Researcher: The target is a DUF3024 domain-containing protein from Paenibacillus. Its sequence is: MNERIDPFTVKKVEYLLNGYIALKVPGYVRSDVRLIYQIEDNCLILTEERPSNETESWDRTDIVQFRWEENHWHVYARQEAESWQRVKEIAPNPCFEEQLEQVEIDPAGIFWTG

The starting design, a 64-residue minibinder, is: SAVAALQRVRSQEEFRALRRALFRSGPRGLDSVSPAEARAVIETVERNAPGYRNSFRFFRLLLQ

Predicted structure:
Amino acid sequence: MNERIDPFTVKKVEYLLNGYIALKVPGYVRSDVRLIYQIEDNCLILTEERPSNETESWDRTDIVQFRWEENHWHVYARQEAESWQRVKEIAPNPCFEEQLEQVEIDPAGIFWTG
Amino acid sequence: SAVAALQRVRSQEEFRALRRALFRSGPRGLDSVSPAEARAVIETVERNAPGYRNSFRFFRLLLQ
């Protein structure tokens, strides 16, 4: 049973993510790459999109999943096409900004591989 | 400007503080960054704040 994130926490996370994305993806490259996120229930997924060679749509690559459980953010990396594994190097933490910073630093090199 | 400030970063702590400020005000001027400016920012971060090397991974598209 997944607990929904309270509205104030959602608003703070969106504020941080919007700033993060705006800094990371400059305007000149937005026709070639986008970063988007979606929040459902207790989960937030950050996704990279690139134009598809075959269609007029975008190819998606999920970068990271944040799960809000027991008042802590847990960080997961994509292990297989449809499975997630918690990243042991990043301890659960109530502070979303600290978790996003760990993903940005990426000490294991697992989030930003391209 | 955001580009000028980024080129003067001396440490990871200084970069982190600048990032937080840019999140609040929006990174003005980054939408018009020249290839030379992009290269300078990337080189500065790699030298002085290597833990944040991924912050500008998409800037490299300007260098192609």

What is the site like?

Modeller: It is largely helical, with nonpolar target residues such as Leu23, Pro26 and Val29 alongside acidic Glu48, Glu97, Glu101 and Glu104. All structures and binding outcomes here are computed, not measured.

Researcher: What is your verdict on R19K?

Modeller: Neutral; predicted binding is flat. In binder helix 2, Arg19 only grazes the target, while lysine rests against target Leu23 and forms a salt bridge with Glu104. That brings no clear benefit, so the starting design remains the current lead.

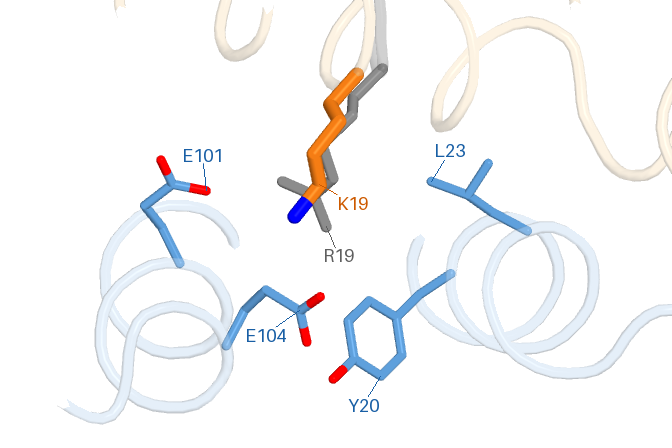
R19K near target Tyr20, Leu23 and Glu104, with the old side chain gray, the new one orange and target residues blue. Here and below, any dashes link polar atoms that lie close in one sampled model; a bond that most other predictions lack is treated as absent in the text.

Researcher: Would R20P make a poorer binder?

Modeller: No, it is predicted to be about as good. Proline in helix 2 gives up the salt bridge to target Glu97, and binder Asp31 loses its bridge to target Arg30. A new bridge from binder Arg19 to target Glu101 may compensate. Like any tie, it is set aside.

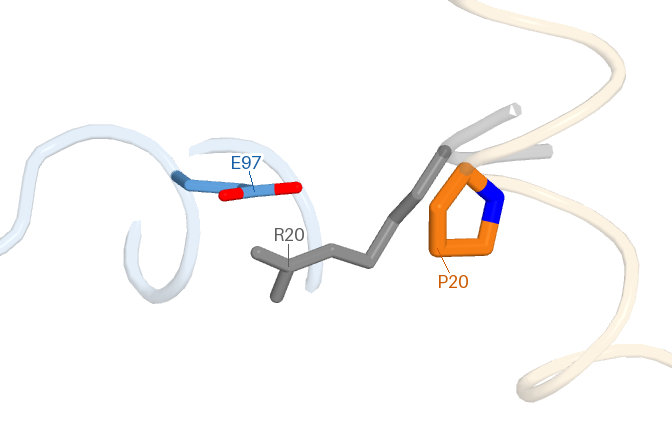
R20P beside target Glu97.

Researcher: Is R57E a gain or a loss?

Modeller: Seemingly neither, in the predictions. Arg57, in binder helix 4, pairs with target Glu48 and leans on Trp112, but sits near positive Arg50. Glutamate keeps only glancing contacts, a loss perhaps offset by removing that repulsion.

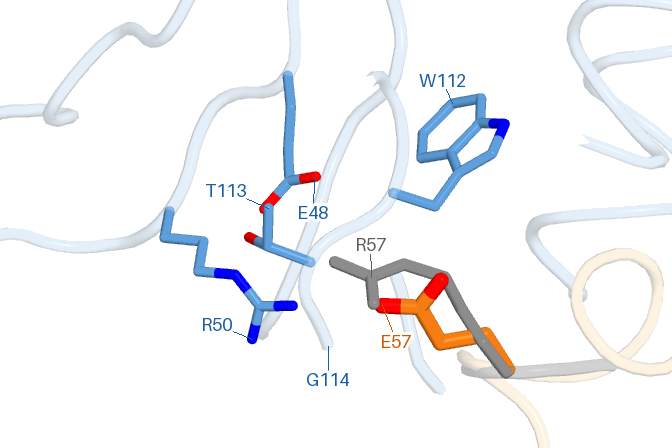
R57E with target Glu48, Arg50 and Trp112.

Researcher: Is binding preserved, improved or reduced after D31R?

Modeller: Preserved, as modelled. The binder's loop aspartate pairs with target Arg30 and hydrogen-bonds to the Gly27 backbone. Arginine does neither, suggesting those links are dispensable.

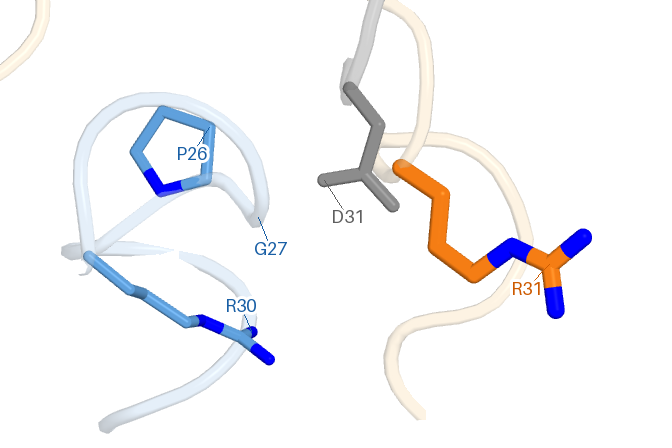
D31R with target Gly27 and Arg30.

Researcher: My colleague thinks Y52F binds more poorly than the current lead. Does it?

Modeller: No, predicted binding is comparable. This binder loop residue loses its hydrogen bond to target Glu101, but the ring still lies against Glu101 and Ile105.

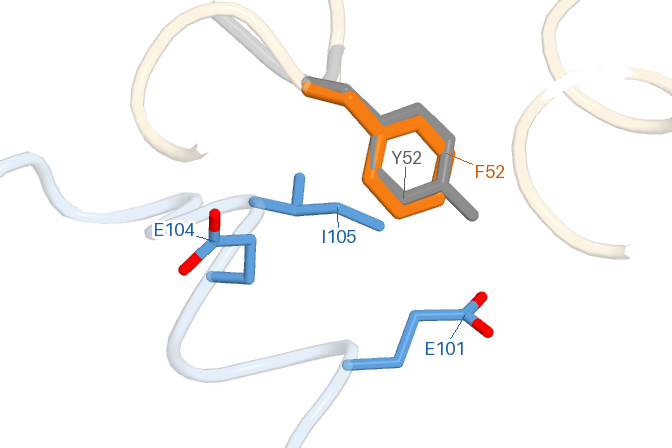
Y52F with target Glu101 and Ile105.

Researcher: How would you judge F58Y?

Modeller: Favourable; predicted binding goes up, and this becomes the current lead. The helix 4 ring stays nestled among target Lys24, Val25, Val33, Leu35 and Glu48, and its new hydroxyl hydrogen-bonds to Glu48. Adding a polar partner without sacrificing packing probably explains the gain. Binder Leu22 also reaches target Leu23, and binder Arg57 bonds to the target's Thr113 backbone.

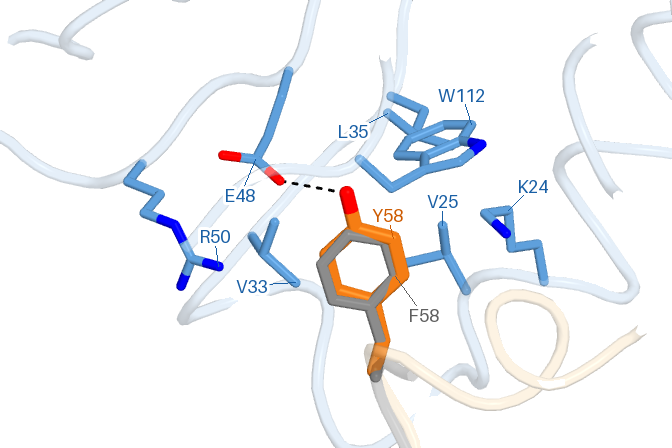
F58Y among target Lys24, Val25, Val33, Leu35 and Glu48.

Researcher: Suppose L22F were present. Would binding suffer?

Modeller: No, it is expected to be much the same. Either side chain on helix 2 touches target Leu23, and the larger ring finds no further partner.

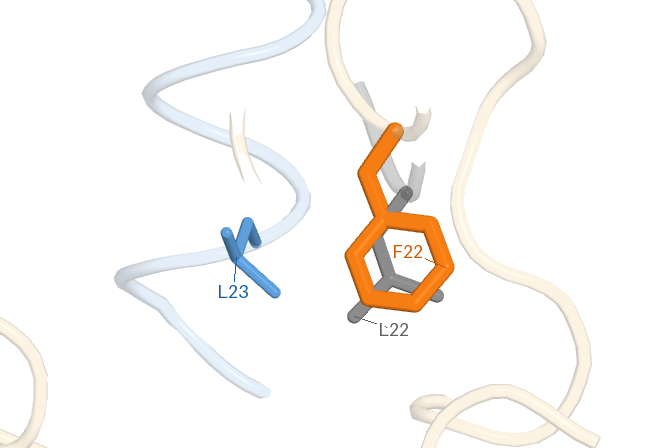
L22F beside target Leu23.

Researcher: Does Y52N+N54W gain or lose?

Modeller: It is a predicted wash. Binder Asn52 loses the tyrosine's hold on target Glu101 and scarcely reaches Ile105. In helix 4, Trp54 keeps contact with target Lys24 and Trp112, trading hydrogen bonds to the Glu104 and Ile105 backbone for bonding and packing with Asp106. Binder Arg53 also loses its bonds to the target backbone. The mutations may offset each other.

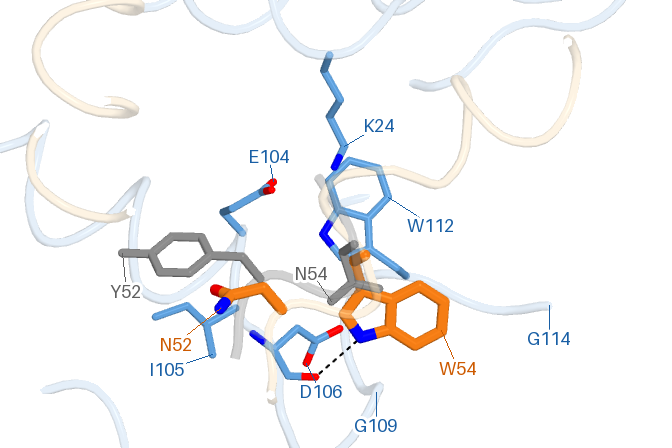
Y52N+N54W with target Lys24, Ile105, Asp106 and Trp112.

Researcher: With binder Tyr58 in place, does Y52F preserve, improve or reduce binding?

Modeller: It preserves predicted binding. Again the ring stays against target Glu101 and Ile105, so the hydroxyl appears optional.

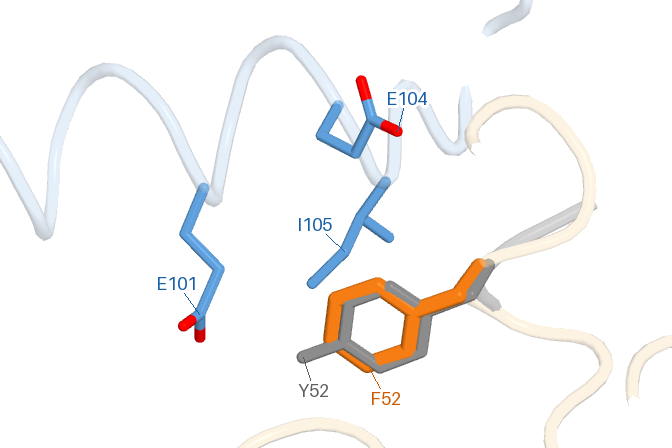
Y52F near target Glu101, Glu104 and Ile105.

Researcher: Is R53M weaker, as my colleague suspects?

Modeller: No, computed binding is comparable. Arg53 in helix 4 hydrogen-bonds to the backbone of target Ile105 and Asp106, whereas methionine makes no lasting contact. Gains elsewhere, including a salt bridge from binder Arg20 to target Glu101, may balance that.

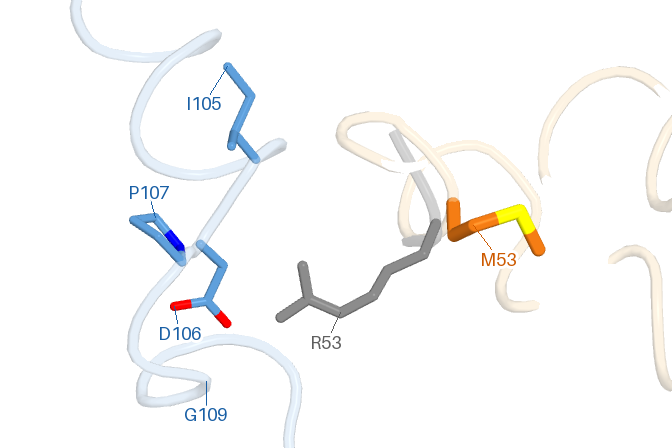
R53M with target Ile105 and Asp106.

Researcher: What verdict does R57K+L61V get?

Modeller: Neutral; modelled binding is level. Both lie in helix 4. Lysine retains the links to target Glu48 and Thr113 but leaves Trp112, which binder Tyr58 now touches. Valine, though shorter than leucine, still reaches target Val29.

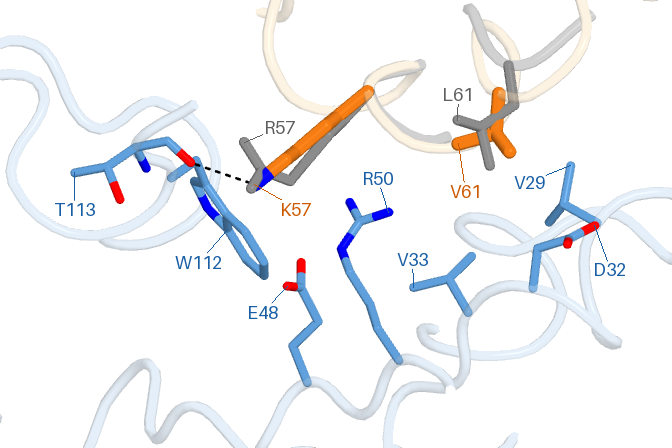
R57K+L61V with target Val29, Glu48, Trp112 and Thr113.

Researcher: Would the binder be poorer with L62M?

Modeller: No, it is predicted to be better, and the mutation joins F58Y in the current lead. Leu62 in helix 4 touches target Tyr28, while methionine spans Tyr28 and Pro26. Its longer, flexible chain probably fits this nonpolar patch more closely. Binder Pro35 also settles against target Tyr28.

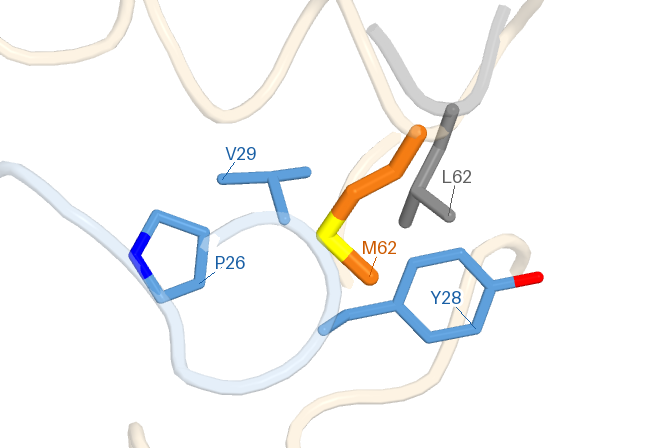
L62M with target Pro26, Tyr28 and Val29.

Researcher: Would you call Y52K a gain or a loss?

Modeller: A predicted loss, so it is dropped. Lysine finds no stable partner despite the nearby acids, giving up the tyrosine's contacts with target Glu101 and Ile105. Since phenylalanine is tolerated, lost ring packing is the likelier cause than the lost hydrogen bond.

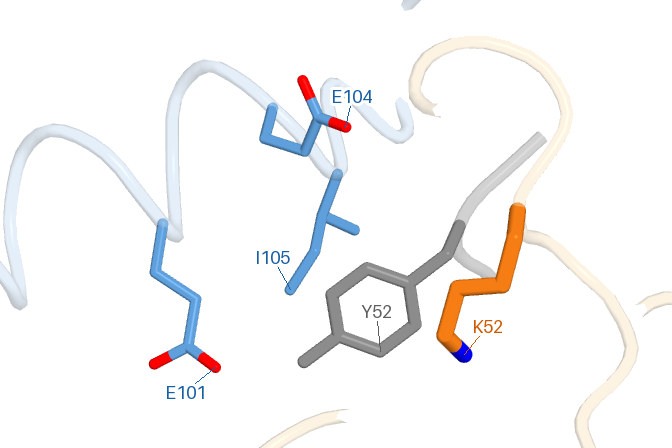
Y52K with target Glu101, Glu104 and Ile105.

Researcher: Following L30Y, is binding preserved, improved or reduced?

Modeller: Reduced, by prediction, so leucine stays. Both loop residues touch target Leu23, but with tyrosine, binder Phe23 leaves target Leu16 and binder Asp31 leaves target Arg30. The bulkier ring may displace its neighbours, though the contacts do not settle this.

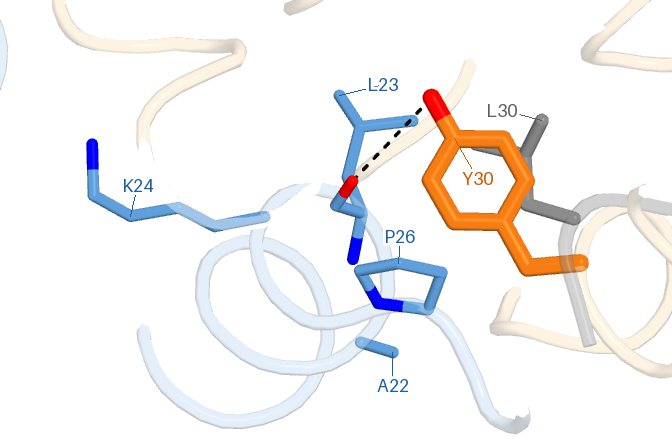
L30Y with target Ala22, Leu23 and Pro26.

Researcher: My colleague expects Y52N+N54L to bind more poorly than the current lead. Is that so?

Modeller: Yes, far more poorly in the predictions, and it is discarded. Binder Asn52 loses hold of the target. Leu54 touches target Asp106 and Trp112 and keeps its backbone bond to Lys24, but its side chain cannot hydrogen-bond to Glu104 or Ile105. Binder Arg16 also loses target Glu101. The tolerated Y52N+N54W hints that tryptophan compensates where leucine cannot, although that variant also lacks L62M.

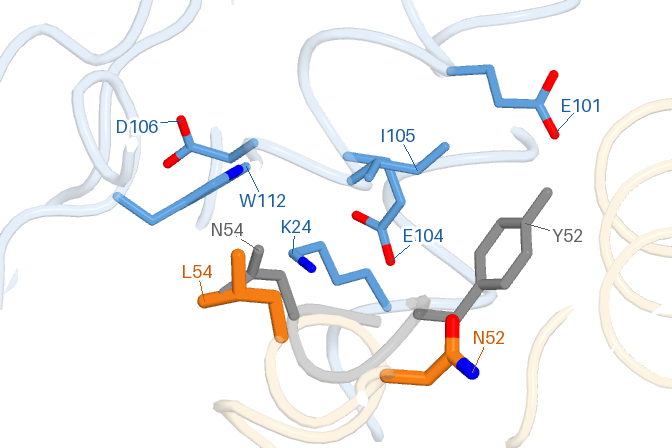
Y52N+N54L with target Glu101, Glu104, Ile105, Asp106 and Trp112.

Researcher: What is your verdict on F23M+F59W?

Modeller: Favourable; predicted binding rises, and both are kept. In helix 2, Met23 holds on to target Tyr20, exchanging Leu16 and Leu23 for Gly19. In helix 4, Trp59 still lies against target Pro26 and adds a hydrogen bond to the Leu23 backbone, which a phenylalanine ring cannot donate. That bond plausibly helps, but neither mutation appears alone, so the credit belongs to the pair.

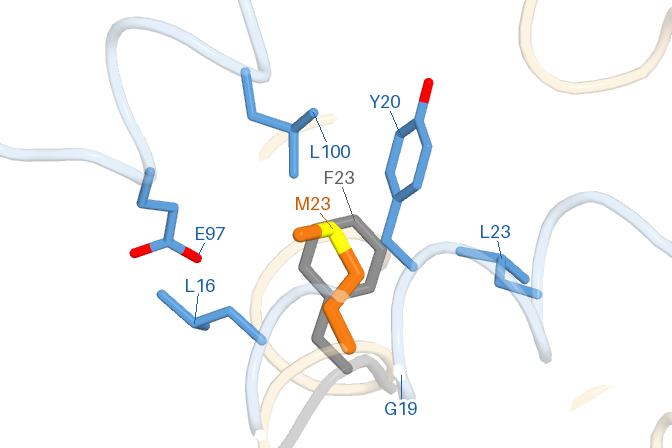
F23M with target Leu16, Gly19, Tyr20 and Leu23.

Researcher: Which design is best overall?

Modeller: F23M+F58Y+F59W+L62M, predicted to bind far better than the start. Its sequence is: SAVAALQRVRSQEEFRALRRALMRSGPRGLDSVSPAEARAVIETVERNAPGYRNSFRYWRLMLQ

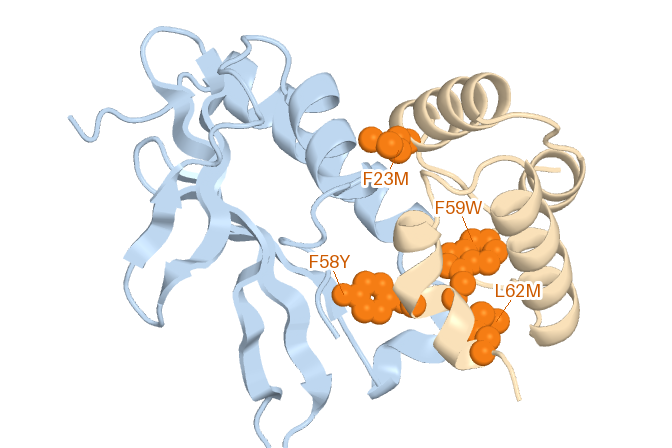
The final complex, with the target pale blue, the binder pale orange and side chains that differ from the start as orange spheres.

Researcher: What does this target want from a binder?

Modeller: The predictions favour side chains that keep nonpolar packing and add to it. On binder helix 4, that means tyrosine at 58 to reach target Glu48, and methionine at 62 across target Pro26 and Tyr28. Tryptophan at binder position 59 is favoured together with methionine at 23. They also favour an aromatic ring at 52, probably a hydrogen-bonding side chain at 54, and leucine at 30.

Arginines on binder helix 2 face the target's glutamates, yet individual charged contacts appear negotiable, since binder positions 19, 20, 31, 53 and 57 each tolerate substitution. The changes to avoid, as modelled, are tyrosine at 30, lysine at 52, and especially losing the ring at 52 together with side-chain hydrogen bonding at 54.